Biochemist: The target is a hemerythrin domain-containing protein from Betaproteobacteria, and the binder is an 82-residue minibinder. Which surface of the target does it cover?
Target sequence: MSRIRAYMSADHRRCDAHFVAAEEAVLAGDWEAAGAAFRRYGDALDAHLAMEEEVLFPAFEEETGMTGGPTAMMRAEHRELRSLVRRVQDALTHREVEAWLGSSEMLRILAQQHDLKEEGVLYPMMDRALAGRQDELLPQIASLAAEAADA
Starting binder sequence: MTIEELRKLMDEILEELFDVLYKVMLRGGKPNEFLRFKLFKIYKKLEKAADEAYKSIGDQRFSDTYTIIKFAMFHIESVLAN

Structure prediction before any mutation:
Amino acid sequence: MSRIRAYMSADHRRCDAHFVAAEEAVLAGDWEAAGAAFRRYGDALDAHLAMEEEVLFPAFEEETGMTGGPTAMMRAEHRELRSLVRRVQDALTHREVEAWLGSSEMLRILAQQHDLKEEGVLYPMMDRALAGRQDELLPQIASLAAEAADA
Amino acid sequence: MTIEELRKLMDEILEELFDVLYKVMLRGGKPNEFLRFKLFKIYKKLEKAADEAYKSIGDQRFSDTYTIIKFAMFHIESVLAN
């Protein structure tokens, strides 16, 4: 009954693991490893956001008749997340410690707050609203994860 | 209130909310007066829970719960504006 929440929450943890690896690499002074780890974070996040923007949010909006509420807020936060990812990648590319510290903290906070809203409210509601469509929708989001892994 | 008590309270409020939101979905996203009243009552419960969480806002666990509460309240506001 919580299949969307379980899958997408685990995917948040998968994305988080790459971000943590980037943080650890910077602490170790290994800027190449940090850049590589953070590119994996960016790729993981892109796949995650595609699952939502291409599959889950449209299905939820169709079933509920709501387009100006929770999913609109999440889409706006996706744009902010993408902007911060670019800033962090730029800081890592130029090995700018202060830019890294500032932008990575902003990204961490925004991502954590974003994920809490989805995991605590939106995903549980999706499990309810899309209960009859999970066998249709879950393979579609899994396919997006597989395509990202092959890229 | 302890974080465990707050989380248990939140589980109860959110389950009630999800049941009501599902009924709103069955009406094409347009709540009737009965459902609007139920959403209002849930909103008031969330407001009280938010006030409780805010008393300990320096603790990350309470701050995280507060974020969830405020987003649930936003969801209700969106439905009632529809």
């Amino acid at each position: 009954m919580s299949r969307i929440r379980a899958y997408m929450s685990a995917d948040h943890r998968r994305c988080d693991a790459h971000f943590v690896a980037a943080e650890e690499a910077v602490l170790a002074g290994d800027w190449e490893a940090a850049g590589a780890a953070f590119r994996r974070y960016g790729d993981a996040l892109d796949a995650h956001l595609a699952m939502e923007e291409e599959v889950l949010f449209p299905a939820f909006e169709e079933e509920t008749g709501m387009t100006g509420g929770p999913t609109a807020m999440m889409r706006a936060e996706h744009r902010e997340l993408r902007s911060l990812v670019r800033r962090v990648q730029d800081a890592l590319t130029h090995r700018e410690v202060e830019a890294w510290l500032g932008s990575s903290e902003m990204l961490r906070i925004l991502a954590q707050q974003h994920d809490l809203k989805e995991e605590g409210v939106l995903y549980p509601m999706m499990d309810r609203a899309l209960a009859g469509r999970q066998d249709e929708l879950l393979p579609q989001i899994a396919s997006l994860a597989a395509e990202a892994a092959d890229a | 209130m302890t974080i465990e008590e707050l989380r248990k309270l939140m589980d109860e409020i959110l389950e009630e909310l999800f049941d009501v939101l599902y009924k709103v979905m069955l009406r094409g996203g347009k709540p009737n007066e009965f459902l609007r009243f139920k959403l209002f009552k849930i909103y008031k419960k969330l407001e009280k829970a938010a006030d409780e969480a805010y008393k300990s806002i320096g603790d990350q666990r309470f701050s995280d719960t507060y974020t969830i509460i405020k987003f649930a309240m936003f969801h209700i506001e969106s439905v009632l504006a529809n």

Structural biologist: A mostly helical one. The target offers a greasy patch that includes F60, M66, P70, M73, M74, V121 and M125, with polar Q113 and charged K117 and R128 also in reach. The binder meets it with its helices 1 and 3. Both the structures and the binding outcomes we discuss are computed; none is a laboratory measurement.

Biochemist: Start with binder H75 on helix 3, which touches target P70. Is H75K a gain-of-affinity substitution?

Structural biologist: No, it is predicted to reduce affinity by a large margin. The modelled complex no longer settles into a reliable arrangement, so K75 has no contacts worth reading. A likely reason is that lysine brings a positive charge to a largely nonpolar neighborhood. The starting design remains the baseline.

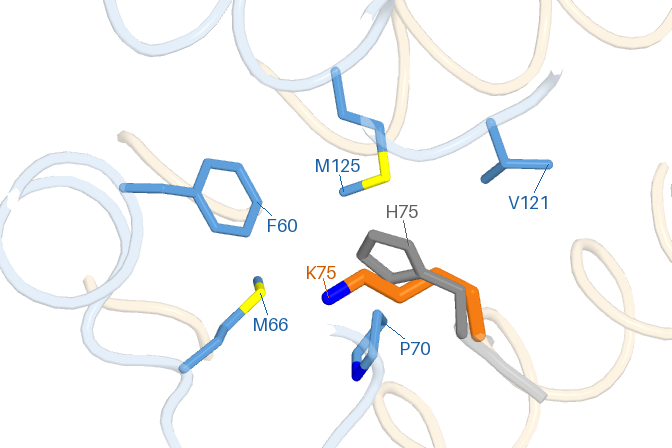
Binder H75K, with the old side chain in gray, the new one in orange and target residues, including P70, M66 and F60, in blue. Only one of the repeated predictions is pictured each time, with dashes for its possible hydrogen bonds; only those that persist from model to model count as bonds in the text.

Biochemist: Next, a pair on helix 1: L14F with E15S. Does it confer improved recognition of the target?

Structural biologist: No, predicted recognition is much worse. In the baseline, L14 only grazes target G120, while E15 forms a salt bridge with target R128. F14 now reaches V121, but S15 has no steady partner, and binder F18 and M25 each lose a contact. Loss of the negative charge at 15 probably hurts, though the pair can't be separated here. The baseline stands.

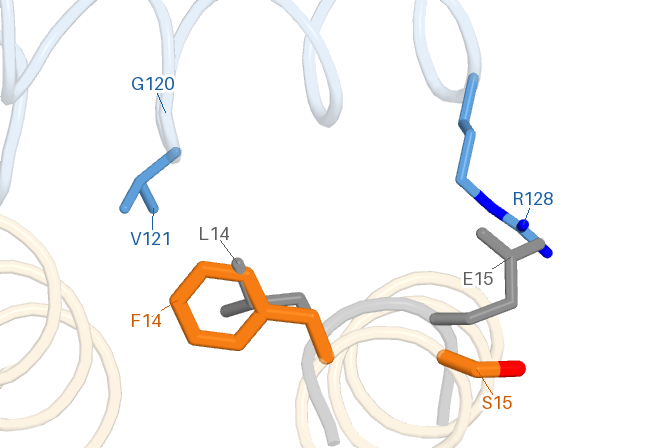
Binder L14F and E15S, near target G120, V121 and R128.

Biochemist: Consider D64E with F71H, both on helix 3. What do they do to the binder's affinity for the target?

Structural biologist: They lower it sharply, according to the prediction. D64 sits against target L116, and F71 is buried among P70, M73, M74, K117 and V121. With both changed, the model gives no dependable placement for either residue. Histidine is more polar than phenylalanine, which may suit that greasy contact poorly, but D64E could contribute too. Neither is kept.

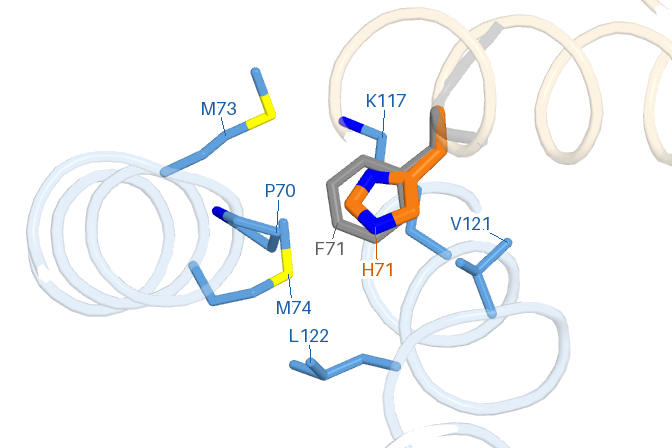
Binder F71H laid onto the earlier design's pose, near target P70, M73, M74, K117 and V121.

Biochemist: S78 has only marginal contact with target M66, G69 and P70. If S78P were made, would binding to the target suffer?

Structural biologist: Yes, binding is predicted to suffer badly, and the complex loses its well-defined arrangement. Since S78 contributes so little directly, the likelier problem is the binder's own fold: proline fits poorly within a helix, and this position is in helix 3. The baseline keeps S78.

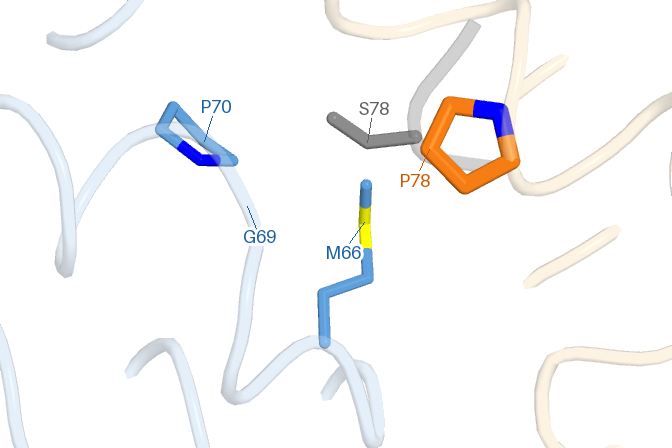
Binder S78P, near target M66, G69 and P70.

Biochemist: Here is another pair, one from each helix: E15W and F71Y. Is it a gain-of-affinity combination?

Structural biologist: No, a large loss of affinity is predicted. E15 gives up its salt bridge with target R128, and F71 its broad nonpolar contact; neither replacement is placed with confidence. Tryptophan can't supply the lost negative charge, which is a plausible part of the problem. How much tyrosine's added hydroxyl matters is impossible to say from this pair. The baseline is unchanged.

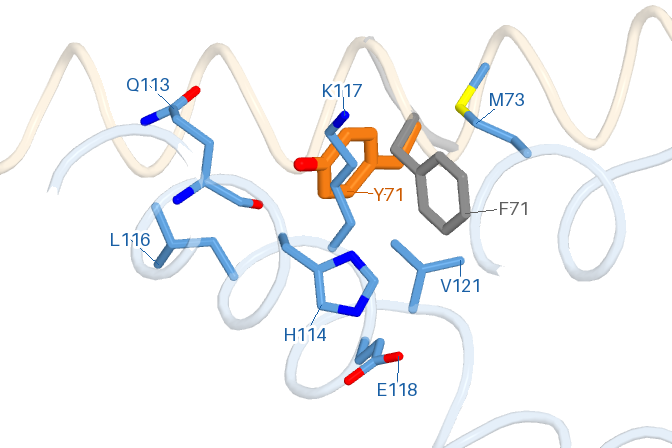
Binder F71Y laid onto the earlier design's pose, near target M73, K117 and V121.

Biochemist: Does F71L together with H75R confer improved recognition of the target?

Structural biologist: No, recognition is predicted to worsen greatly, again without a trustworthy bound arrangement. Leucine stays nonpolar but is smaller than phenylalanine and lacks its aromatic ring, while arginine puts a positive charge beside P70. Either could be responsible, and the two aren't separated. Both are dropped.

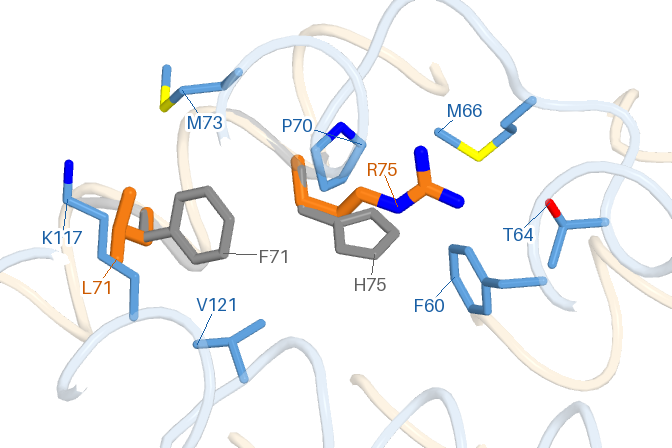
Binder F71L and H75R laid onto the earlier design's pose, near target P70, M73, K117 and V121.

Biochemist: T67, on helix 3, hydrogen-bonds to target Q113 and also touches K117. What does T67Y do to the binder's affinity for the target?

Structural biologist: It lowers it substantially in the prediction. Y67 still rests against Q113, but the hydrogen bond and the K117 contact disappear. Nearby, binder I68 loses G120, while F74 picks up P70. The simplest inference is that tyrosine is too bulky for this spot. T67 stays in the baseline.

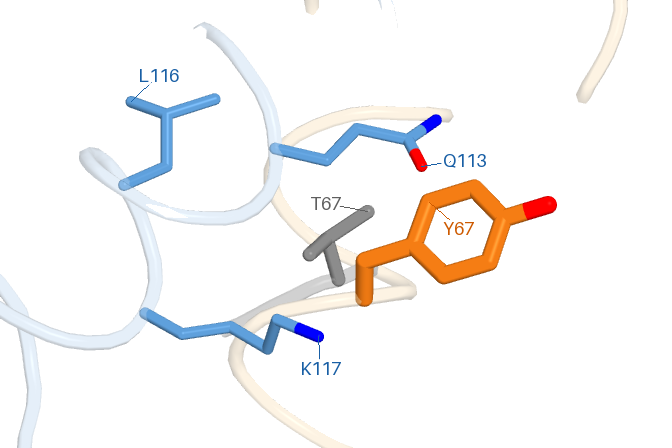
Binder T67Y, near target Q113, L116 and K117.

Biochemist: Now position 15 by itself. If E15M were made, would binding to the target suffer?

Structural biologist: Yes, the model expects a severe loss, and the bound arrangement becomes unreliable. This variant changes nothing else, so the effect belongs to position 15. Methionine is uncharged and can't form the salt bridge with target R128, which probably explains the drop. E15 is retained.

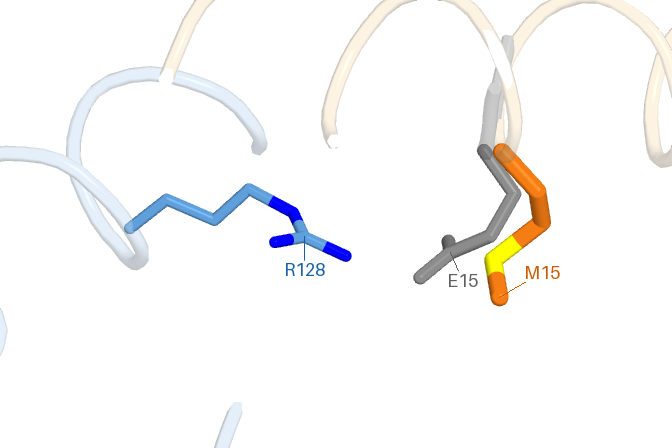
Binder E15M, near target R128.

Biochemist: Take R7V and Y22E, both on helix 1. R7 has no steady target contact; Y22 lies against target R128. Is this a gain-of-affinity pair?

Structural biologist: Yes, affinity is predicted to improve, and both substitutions enter the baseline. E22 keeps the contact with R128 and adds a salt bridge, a natural match of opposite charges. V7 still touches nothing on the target. Binder G29 also gains a backbone-to-backbone hydrogen bond with target T64. The new salt bridge is an attractive explanation, but the pair leaves the credit unassigned.

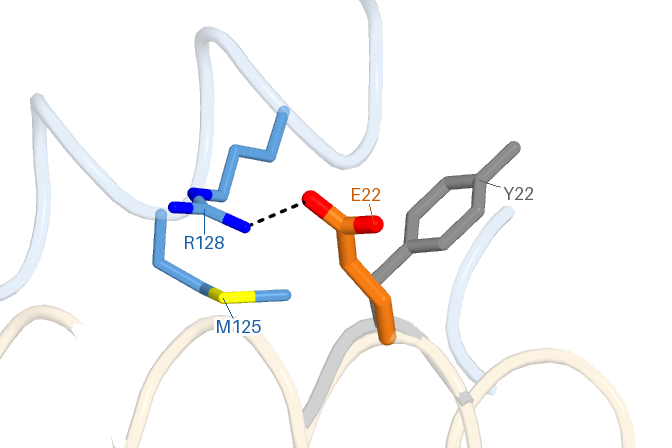
Binder Y22E, near target M125 and R128.

Biochemist: With E22 now also facing R128, does E15Q confer improved recognition of the target?

Structural biologist: No, predicted recognition is far worse, with no dependable arrangement of the complex. Glutamine is close to glutamate in size but carries no charge, so the negative charge itself seems to matter at 15. The acids at D19 and E22 don't appear to make up for it. The baseline keeps E15.

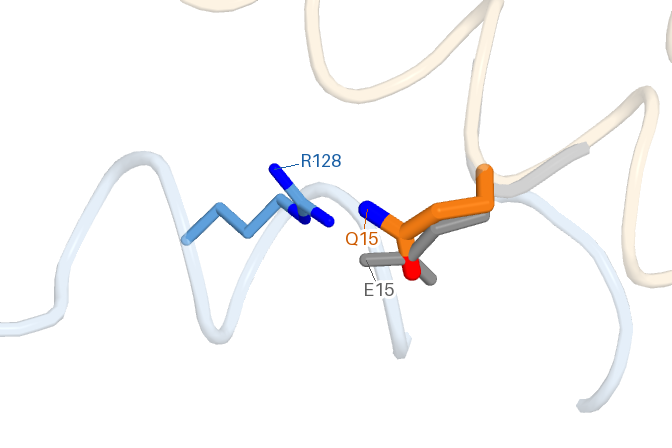
Binder E15Q laid onto the earlier design's pose, near target R128.

Biochemist: M25, at the far end of helix 1, touches target E63, T64 and A129. What does M25A do to the binder's affinity for the target?

Structural biologist: It raises it, by prediction, and A25 joins the baseline. Yet the small side chain keeps only the T64 contact, so the contacts don't account for the gain. Perhaps methionine's bulk is awkward here, but that is a tentative reading.

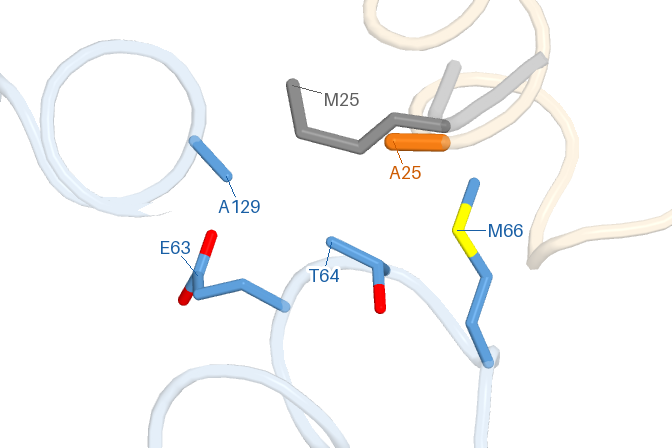
Binder M25A, near target E63, T64, M66 and A129.

Biochemist: Next come F18G on helix 1 and F74M on helix 3. F18 covers target V121, P124, M125 and R128; F74 covers G69 and M73. If both were made, would binding to the target suffer?

Structural biologist: Yes, it is predicted to suffer heavily. The binder shifts on the target, neither new residue holds a steady contact, and V79 loses M66. Glycine has no side chain to fill F18's place, a likely contributor, but F74M is changed at the same time. Both phenylalanines stay.

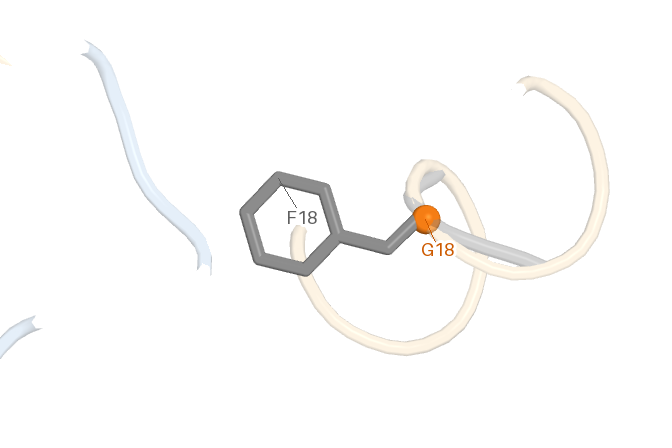
Binder F18G, with the old binder laid onto the new pose; no target residue is close enough to be drawn.

Biochemist: Is D64N, which removes a negative charge beside target L116, a gain-of-affinity substitution?

Structural biologist: No, predicted affinity is essentially unchanged. N64 keeps the same contact with L116. As L116 is nonpolar, the charge at 64 probably has little to do there. The baseline keeps D64.

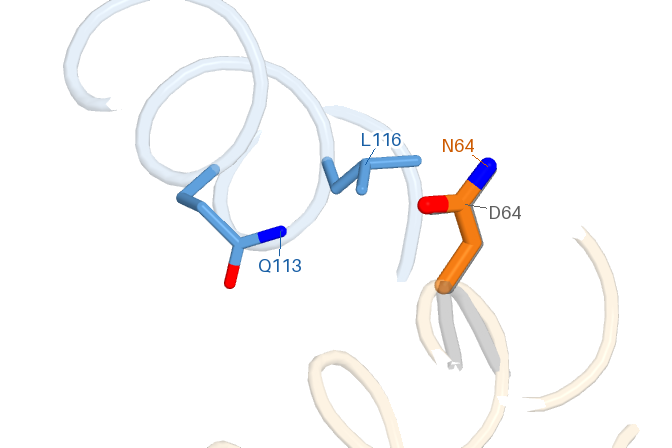
Binder D64N, near target Q113 and L116.

Biochemist: Back to position 75, this time with an aromatic side chain. Does H75F confer improved recognition of the target?

Structural biologist: Yes, recognition is predicted to improve, and F75 is carried forward. H75 touches only P70; F75 reaches F60, M66, P70, V121 and M125. A nonpolar aromatic ring suits that greasy cluster, whereas a charged lysine there fares poorly.

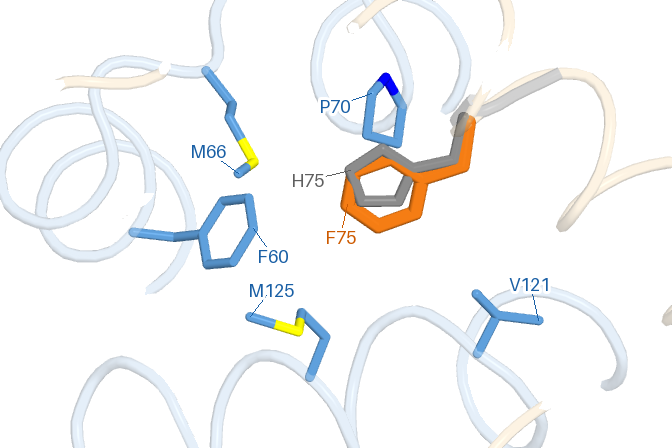
Binder H75F, near target F60, M66, P70, V121 and M125.

Biochemist: I68 packs against target L116 and G120. What does I68V do to the binder's affinity for the target?

Structural biologist: Nothing meaningful; affinity is predicted to hold steady. V68 preserves both contacts, as a slightly smaller nonpolar side chain plausibly can. Neighboring T67 loses its contacts with Q113, including the hydrogen bond, at no evident cost. I68 remains in the baseline.

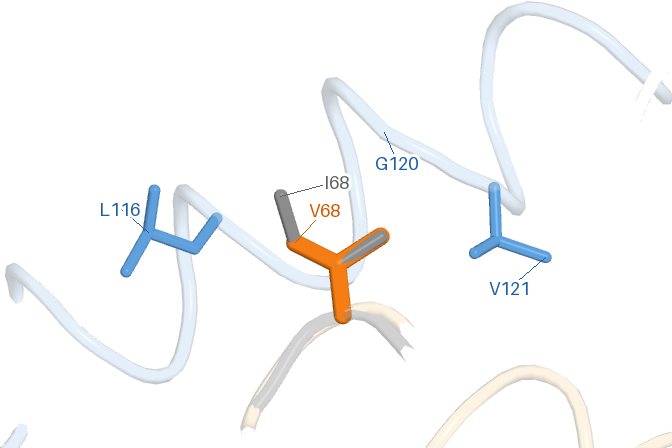
Binder I68V, near target L116, G120 and V121.

Biochemist: If E15L and I68F were made together, would binding to the target suffer?

Structural biologist: Yes, the prediction is a large loss. L15 only brushes R128, without a salt bridge, and F68 trades L116 and G120 for V121. Losing the charge at 15 fits the damage seen with E15M and E15Q. Whether the larger ring at 68 adds to it remains open. Neither is adopted.

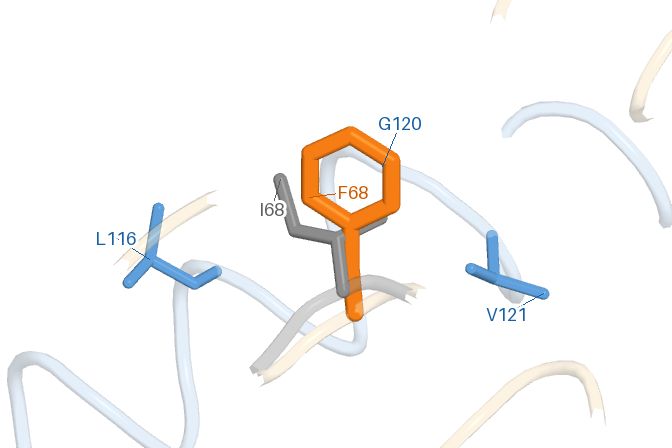
Binder I68F, near target L116, G120 and V121.

Biochemist: Is T67V, which removes the hydroxyl, a gain-of-affinity substitution?

Structural biologist: No, affinity is predicted to be about the same. V67 loses the hydrogen bond to Q113 but still packs against Q113 and K117. Valine is close to threonine in size, so shape may matter more than the hydrogen bond here. The baseline keeps T67.

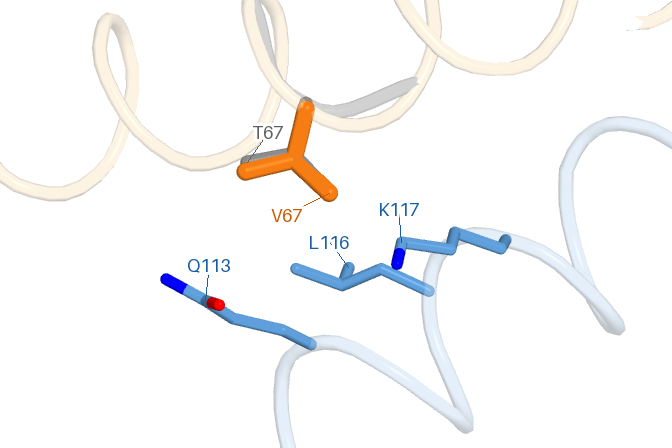
Binder T67V, near target Q113, L116 and K117.

Biochemist: Which design is best overall, then?

Structural biologist: The one carrying R7V, Y22E, M25A and H75F. It is predicted to bind far better than the starting design, with a confidently modelled interface, though whether it really binds is unknown.
Final binder sequence: MTIEELVKLMDEILEELFDVLEKVALRGGKPNEFLRFKLFKIYKKLEKAADEAYKSIGDQRFSDTYTIIKFAMFFIESVLAN

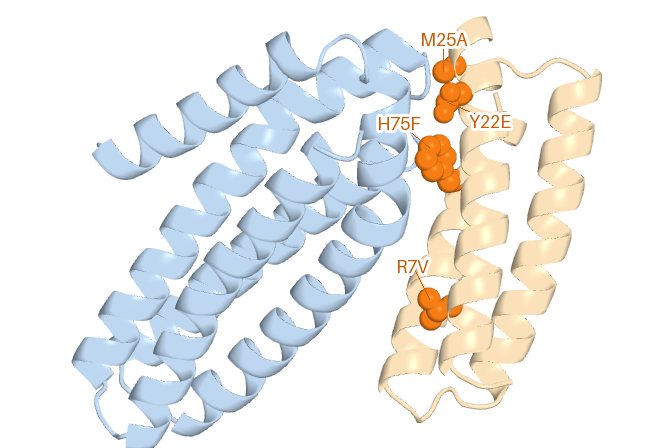
The whole final complex, with the target in pale blue, the binder in pale orange and the side chains that differ from the start as orange spheres.

Biochemist: What does this target want from a binder?

Structural biologist: The predictions favor acids facing R128. E15 is the firmest case: methionine or glutamine alone is costly there, and serine, tryptophan and leucine fail in pairs. D19 also bridges R128 but is untested, and E22 looks helpful, though it arrives with R7V.

On helix 3, position 75 favors phenylalanine over histidine and disfavors lysine; arginine also does badly, but only alongside F71L. Phenylalanine at 71 has the broadest contact with the patch, and every variant replacing it loses heavily, always with a second change. F18 and F74 look worth keeping, with the same caution, since they are replaced only together.

Other positions are more forgiving. Position 64 accepts aspartate or asparagine, 68 accepts isoleucine or valine, and 67 accepts threonine or valine but not bulky tyrosine. Position 25 favors small alanine over methionine. What the predictions advise against is removing the charge at 15, placing a positive charge at 75, crowding 67, or putting proline at 78 in helix 3.